User: Which surface of the target does this nanobody cover? The target is a LytTR family transcriptional regulator DNA-binding domain-containing protein from Limosilactobacillus, possibly just one domain of it.

Target sequence: MNVNFSNILYISTTKFPHKLKIVTSNGQGEFSGDIKTIEQNYPLFFKASQSSLINLQNVETINTKKRLIKFSNNDYLKYSRSRSKELNNLYKSSQ

Starting nanobody: QVQLQESGGGLVQAGGSLRLSCAASGSTISTYYVGWYRQAPGKQRELVAHSTLNGKTIYADSVKGRFTISRDNAKNTVYLQMNSLKPEDTAVYYCNAQSDNIFGGGTNYWGQGTQVTVSS

In silico complex, binder last:
């Protein structure tokens, strides 16, 4: 799979074991992998929950009351409570 | 392929400063996202500072205002200026270069690390 990081919005789990969904600005796809392995090998991703990695550069807004991340394609992801402080700090730093 | 080598670590007293260098060879890193990460014993590696191709920088909350990432593309080198060091900054510091084209051939490169130890 050959994907530019700048185009990636997020990677998430699917209902199938070891199959991940990748969502980009140009479309989406599926590939074999695990969130843990991707996080370990590609530290530019931020782990928003046990089931998702995001590219902070492509976050449009964050709703801290609902714990929702909005992306430019109008997709939303919910982030875990334990990630709130780090996510918000890193997001403010990237602005 | 890129090789990264960190230098500039060492022992320093709290309140002191260090400047880490990461020399890249094999290819230019001007088209890479570059960053510094650190790992303390028994802990997971964490982001310290990261720079995009456009020069945007991101810092971990714990180092914001004290550390500055920079790059010198002519020297193919990334720097981390660390000021007002605290014992909590003690860790092995790793340089990272990640190409925009991930999962393909131009992936993700790590240095071997340089130890920073801050005494109280």
């Amino acid at each position: 799979m050959n994907v530019n990081f700048s185009n990636i919005l997020y990677i998430s789990t699917t209902k199938f074991p070891h199959k991940l969904k990748i969502v980009t600005s140009n479309g989406q796809g599926e590939f074999s992998g695990d969130i843990k392995t991707i996080e370990q090998n590609y530290p530019l991703f931020f782990k928003a929950s046990q089931s998702s990695l995001i590219n902070l550069q492509n976050v449009e807004t964050i709703n801290t009351k609902k714990r929702l991340i909005k992306f430019s394609n109008n997709d939303y992801l919910k982030y875990s409570r334990s990630r709130s402080k780090e996510l918000n700090n890193l997001y403010k730093s990237s602005q | 392929q890129v090789q990264l080598q960190e230098s500039g670590g060492g022992l320093v007293q709290a309140g002191g400063s260090l400047r880490l260098s990461c020399a890249a060879s094999g290819s230019t890193i001007s088209t890479y996202y570059v960053g510094w990460y650190r790992q303390a014993p028994g802990k997971q590696r964490e982001l310290v500072a990261h720079s995009t191709l456009n020069g945007k920088t991101i810092y971990a909350d714990s180092v914001k205002g004290r550390f500055t990432i920079s790059r010198d593309n002519a020297k193919n080198t990334v720097y981390l200026q660390m000021n007002s060091l605290k014992p909590e900054d003690t860790a092995v510091y790793y340089c990272n270069a990640q190409s925009d084209n991930i999962f393909g051939g131009g992936t993700n490169y790590w240095g071997q690390g340089t130890q920073v130890t801050v005494s109280s």

Advisor: Its CDR3 loop lies along the target's N-terminal strand and the patch around Tyr42 and Leu44, while CDR2 reaches the C-terminal helix. Numbering is sequential along each chain, with no antibody scheme. All structures and binding effects here are computed, not measured.

User: What does arginine in place of the binder's Asn101 do to binding?

Advisor: It strengthens predicted binding and becomes the baseline. Asparagine hydrogen-bonds to target Asn2, whereas arginine packs against it. The longer side chain may cover this strand better.

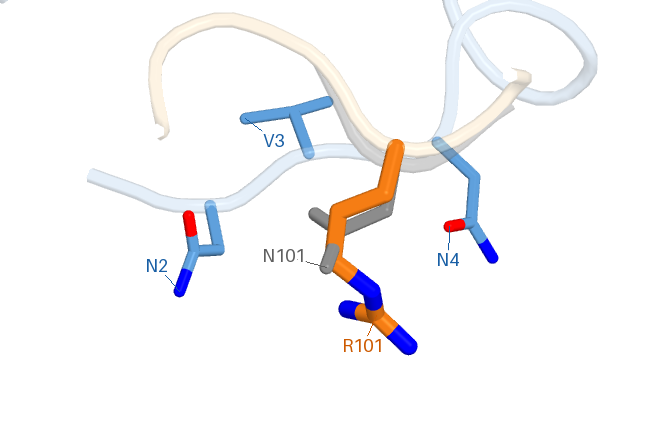
Arginine in place of Asn101 beside target Asn2, Val3 and Asn4, with the old side chain gray, the new orange and the target blue. Throughout, dashed lines are the polar contacts of just the one model drawn; the description keeps to bonds found in a majority of the models.

User: What follows from lysine in place of Asp100?

Advisor: Decline, by prediction, so aspartate stays. Lysine keeps the backbone pairing with target Phe5 but loses the packing on Asn4 and the side-chain hydrogen bonds to Phe5 and Ser6. This start of a helix probably favors a hydrogen-bond acceptor, which lysine's amine is not.

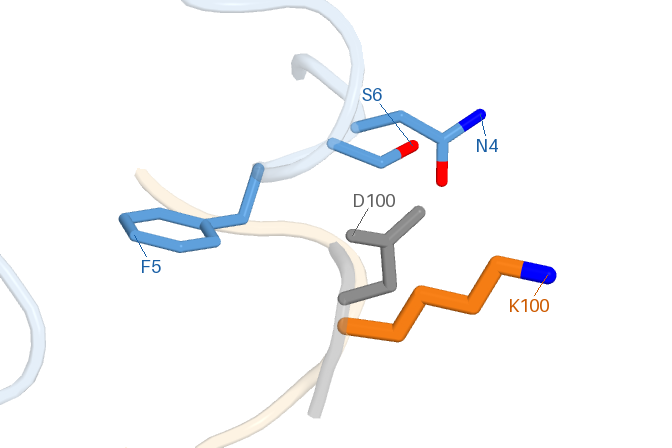
Lysine in place of Asp100 near target Asn4, Phe5 and Ser6.

User: Rate arginine in place of Thr57, proline in place of Arg101 and leucine in place of Phe103, together.

Advisor: Very harmful, most likely, and they are dropped. No reliable complex emerges. Baseline Phe103 nestles among target Met1, Val3, Ile11, Ile38, Tyr42 and Phe45. Leucine may underfill that space, but no mutation can be singled out.

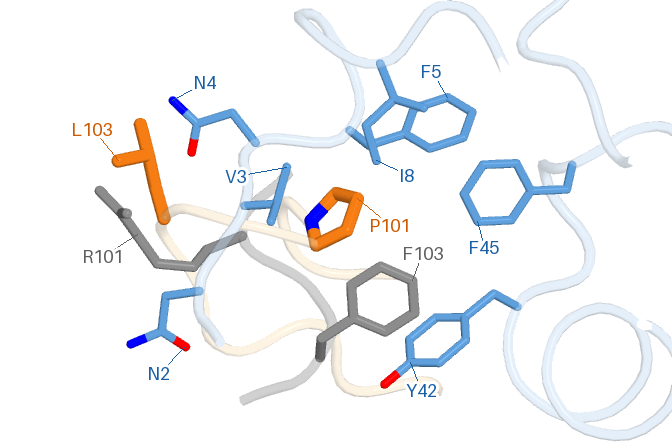
Leucine in place of Phe103 and proline in place of Arg101, overlaid on the earlier pose near target Val3, Tyr42 and Phe45.

User: Is glutamate in place of Asp100 an improvement?

Advisor: Yes, a predicted improvement, and the new baseline. Glutamate keeps the backbone pairing with target Phe5 and the hydrogen bonds to Ser6. It gives up a side-chain bond to Phe5's backbone but adds packing on Ser6, suggesting that extra length helps while the carboxylate remains.

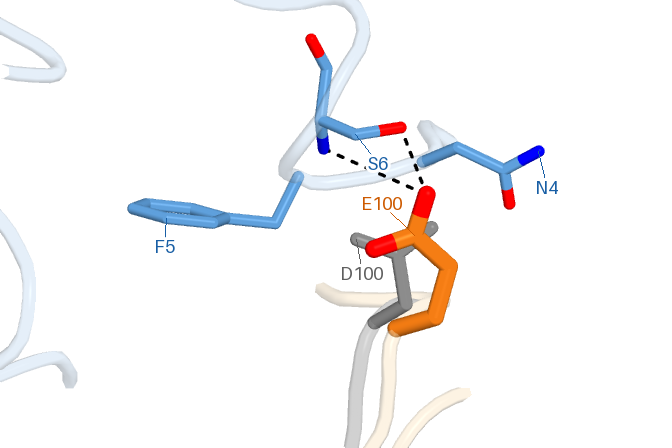
Glutamate in place of Asp100 near target Asn4, Phe5 and Ser6.

User: With isoleucine in place of Tyr33, arginine in place of Glu100 and isoleucine in place of Arg101, would binding stay the same?

Advisor: No, it is predicted to fall sharply, so the baseline stands. The variant has no dependable pose. It removes a ring resting on target Phe5 and Leu44, the carboxylate at Ser6 and the arginine against Asn2. The charge reversal echoes the lysine result, though any could contribute.

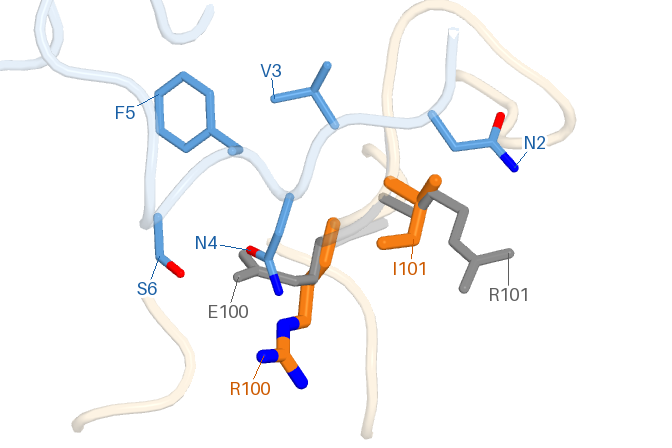
Arginine in place of Glu100 and isoleucine in place of Arg101 along target Asn2 to Ser6.

User: Do phenylalanine in place of Tyr33, leucine in place of Thr52 and aspartate in place of Gly105 weaken the interaction?

Advisor: No, the modelled interaction is essentially unaffected, and none is kept. Phenylalanine still rests on target Phe5 and Leu44, so the hydroxyl seems dispensable. Leucine keeps target Gln57 and adds Ser94, aspartate finds no lasting partner, and binder Tyr59 loses its bond to target Ser93.

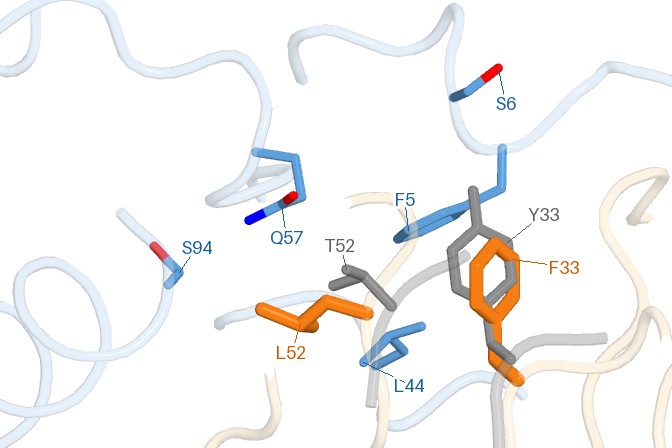
Phenylalanine in place of Tyr33 and leucine in place of Thr52 near target Phe5, Leu44, Gln57 and Ser94.

User: What do valine in place of Tyr33, proline in place of Tyr59 and phenylalanine in place of Gly105 do?

Advisor: They greatly weaken predicted binding and are discarded. The binder cannot be placed with confidence. Valine may be too short for target Phe5 and Leu44, and proline could distort the backbone that bonds to Ser93, but neither is tested alone.

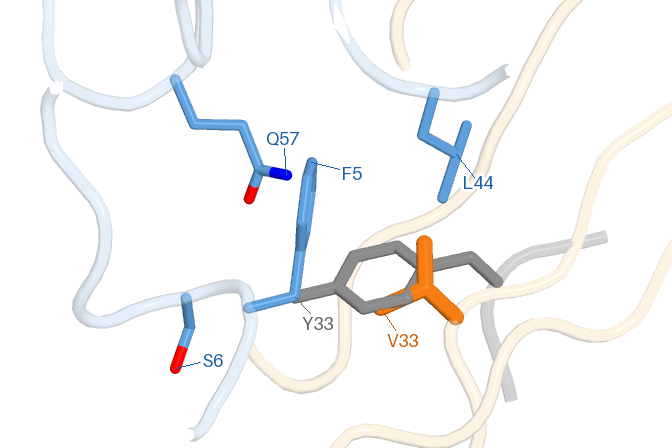
Valine in place of Tyr33 near target Phe5, Ser6, Leu44 and Gln57.

User: How would you sum up tyrosine in place of Ile102?

Advisor: A steep predicted decline, so isoleucine stays. It pairs backbones with target Val3 and tucks among Phe5, Ile8, Tyr42 and Phe45, whereas tyrosine yields no credible pose. That hydrophobic pocket probably cannot take a larger ring with a polar tip.

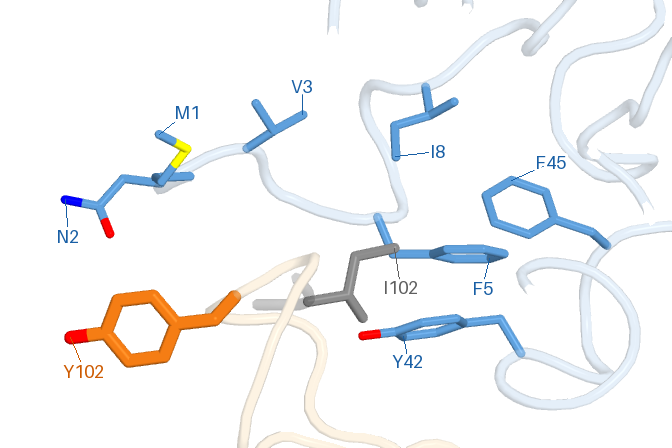
Tyrosine in place of Ile102 near target Val3, Phe5, Ile8, Tyr42 and Phe45.

User: Rate valine in place of Thr52, serine in place of Thr57 and proline in place of Arg101.

Advisor: Harmful, most likely, and the baseline holds. Valine still meets target Gln57, serine only grazes Ser93, and proline packs on Asn2 and Val3. Binder Tyr59 loses its Ser93 bond, but that also happens in an earlier neutral round, so the contacts leave the decline unexplained.

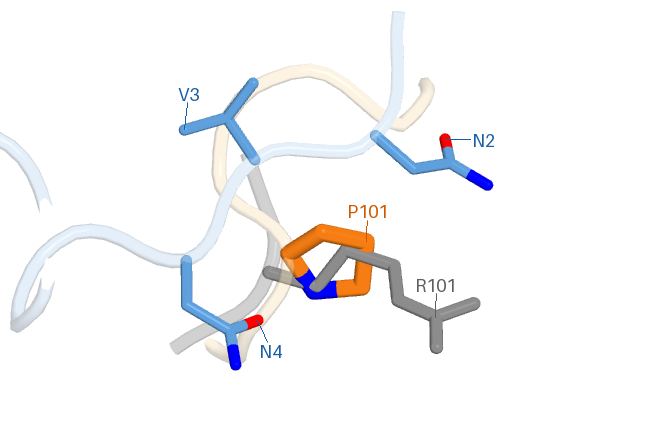
Proline in place of Arg101 beside target Asn2, Val3 and Asn4.

User: Do valine in place of Gly104 and serine in place of Thr107 improve binding?

Advisor: Yes, by prediction, and both join the baseline. Serine hydrogen-bonds to target Tyr42, where threonine has no stable contact. Valine merely brushes Met1 and Tyr42. The new bond may help, though the mutations are not separated.

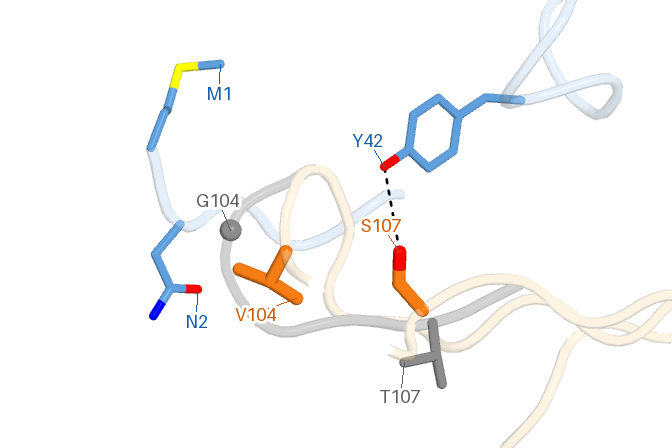
Valine in place of Gly104 and serine in place of Thr107 near target Met1, Asn2 and Tyr42.

User: Would binding hold with tyrosine in place of Arg101, histidine in place of Ile102 and aspartate in place of Ser107?

Advisor: No, a large decrease is expected, and they are set aside. Tyrosine meets target Asn4 instead of Asn2, histidine leaves the hydrophobic pocket to bond with Asn2, and aspartate loses Tyr42. Binder Phe103 takes over the pairing with target Val3, suggesting the loop slips out of register.

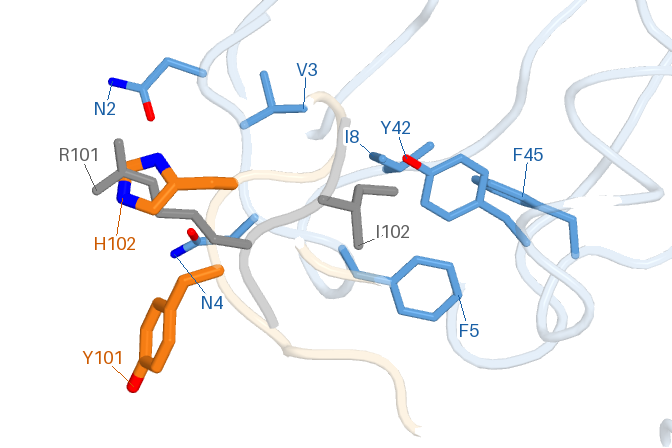
Histidine in place of Ile102 and tyrosine in place of Arg101 near target Asn2, Val3, Asn4 and Tyr42.

User: Does arginine in place of Lys56 weaken the interaction?

Advisor: No, predicted binding barely changes, and lysine stays. Lysine just skims target Ser94, while arginine packs against it and bonds to its backbone. Such contacts near a chain end may be worth little.

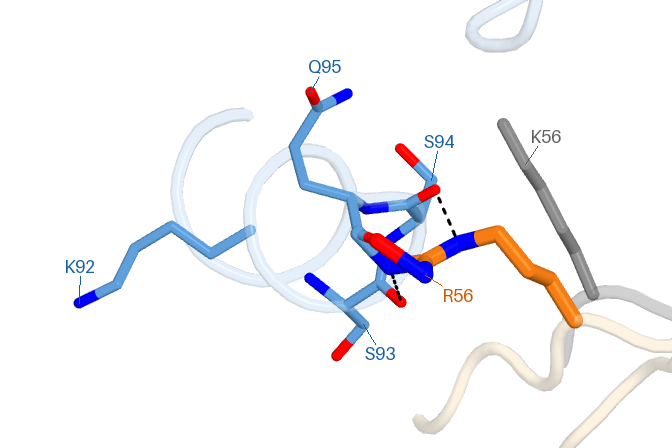
Arginine in place of Lys56 near target Lys92 to Gln95.

User: What does serine in place of Asn108 do?

Advisor: It strengthens modelled binding and is carried forward. Serine preserves the hydrogen bond to target Asn41's backbone and adds packing on Tyr42. Binder Arg45, Leu47 and Asn96 also gain contacts, with target Glu39, Leu90 and Pro43 respectively. The smaller side chain may permit a closer approach.

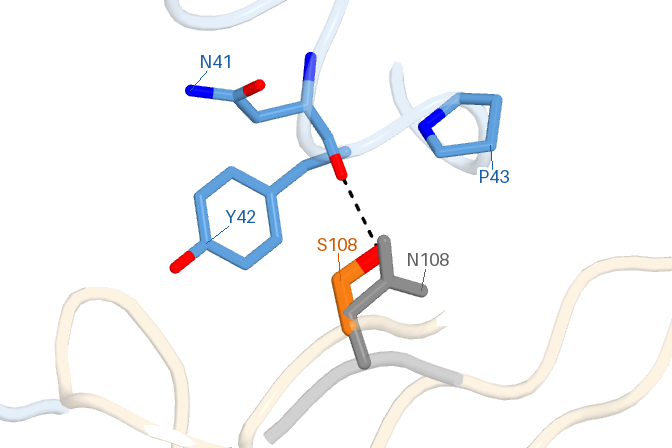
Serine in place of Asn108 beside target Asn41, Tyr42 and Pro43.

User: What is the effect of glycine in place of Ser30?

Advisor: None, by prediction, so serine remains. Neither residue steadily touches the target.

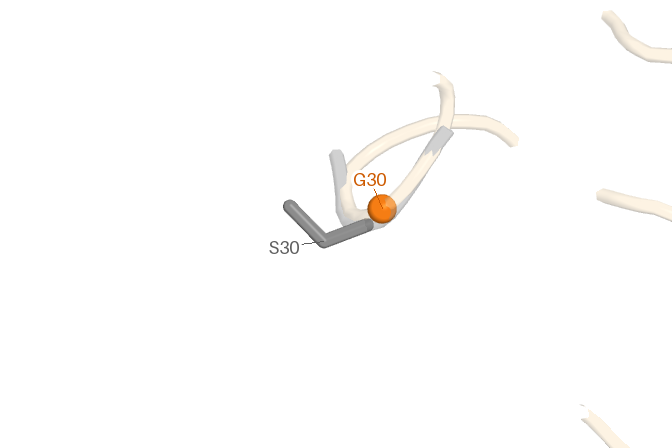
Glycine in place of Ser30, with no target residue close enough to draw.

User: Rate arginine in place of Lys56 on the present baseline.

Advisor: Neutral, most likely, and it is not adopted. Lysine now bonds to target Ser94's backbone and packs against that residue. Arginine keeps only the bond, so the two seem largely interchangeable.

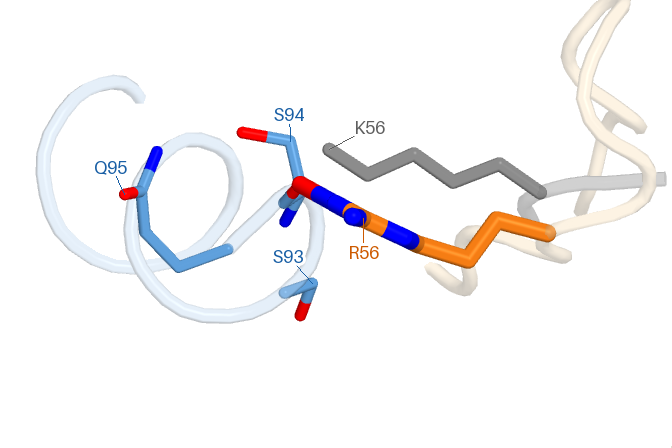
Arginine in place of Lys56 near target Ser93, Ser94 and Gln95.

User: Are phenylalanine in place of Arg101 and tyrosine in place of Ile102 an improvement?

Advisor: No, they are a large predicted regression and are dropped. Phenylalanine trades arginine's hydrogen bond to target Asn2 for packing on Asn4. Tyrosine loses both the pocket and the backbone pairing with Val3. Given its earlier effect alone, tyrosine could explain the fall.

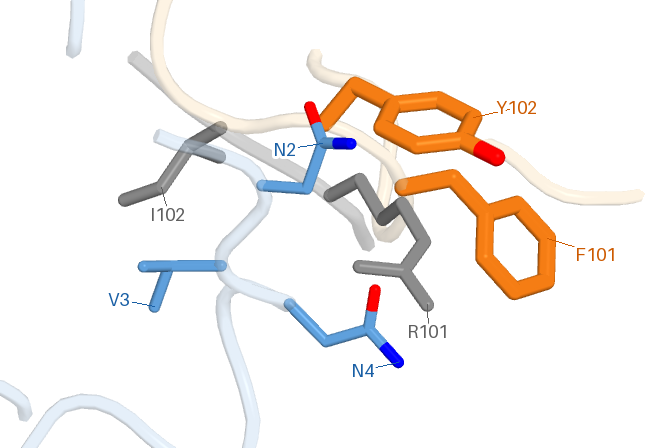
Tyrosine in place of Ile102 and phenylalanine in place of Arg101 near target Asn2 to Asn4, with the old binder overlaid on the new pose.

User: Would binding stay the same with arginine in place of Lys56, proline in place of Ser99 and glutamate in place of Gly105?

Advisor: No, it is predicted to increase, and all enter the baseline. Arginine now engages target Gln95 as well as Ser94. Glutamate, unlike glycine, bonds to target Met1's backbone and packs on Met1 and Phe31. Proline has no steady contact but may stiffen the loop. Binder Val104 gains backbone pairing with target Met1, while binder Ile102 loses target Phe5 and Ile8. Arginine alone is neutral, which hints at the CDR3 mutations without isolating either.

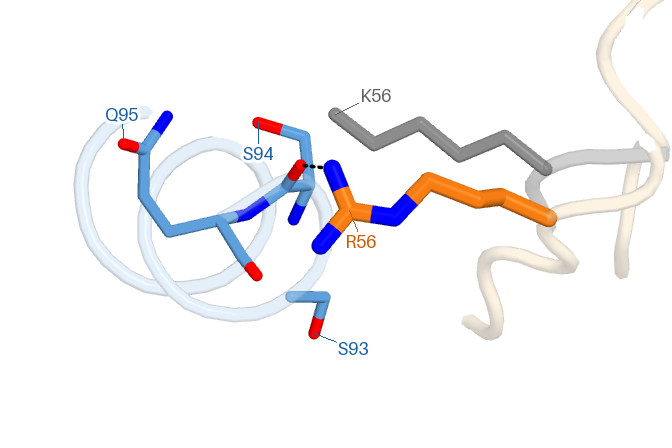
Arginine in place of Lys56 beside target Ser93, Ser94 and Gln95.

User: Do glycine in place of Arg101 and tyrosine in place of Ser107 weaken the interaction?

Advisor: Yes, greatly, according to the prediction, so neither is kept. Glycine loses the packing on target Asn2. Tyrosine lies against Asn41 and Tyr42 but lacks serine's hydrogen bonds to them. Either loss may matter.

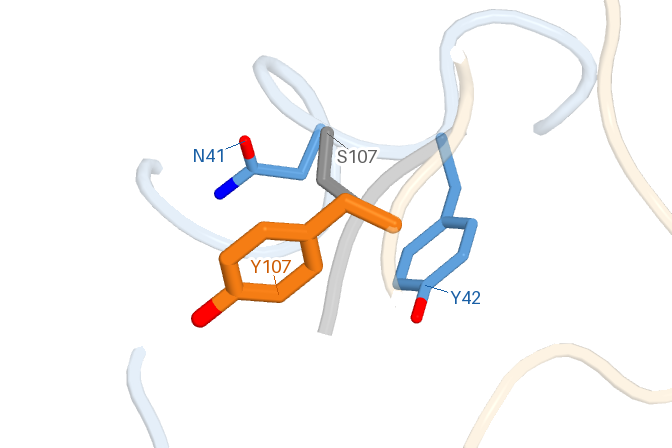
Tyrosine in place of Ser107 beside target Asn41 and Tyr42.

User: Which design is best overall?

Advisor: The baseline carrying Arg56, Pro99, Glu100, Arg101, Val104, Glu105, Ser107 and Ser108. Its predicted binding is far better than the starting design's, and its interface is modelled with confidence.

Final nanobody: QVQLQESGGGLVQAGGSLRLSCAASGSTISTYYVGWYRQAPGKQRELVAHSTLNGRTIYADSVKGRFTISRDNAKNTVYLQMNSLKPEDTAVYYCNAQPERIFVEGSSYWGQGTQVTVSS

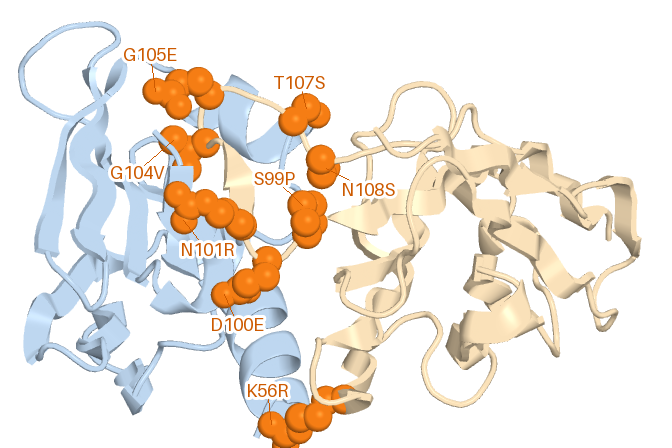
The whole final complex, with the target pale blue, the binder pale orange and the mutated side chains as orange spheres.

User: What does this target want from a binder?

Advisor: The predictions favor a CDR3 that pairs backbones with target Met1, Val3 and Phe5. Binder position 100 wants a carboxylate for target Ser6, preferably glutamate, and 101 does best with arginine against Asn2. Position 102 favors isoleucine against target Tyr42, and 108 favors serine beside Asn41 and Tyr42.

Evidence from combined mutations also supports an aromatic ring at binder position 33 over target Phe5 and Leu44, phenylalanine at 103, serine at 107, and Val104 and Glu105 beside target Met1 and Phe31. Position 56 accepts lysine or arginine. The predictions argue against positive charge at 100 and rings at 102 and, less certainly, against replacing Arg101 or Ser107.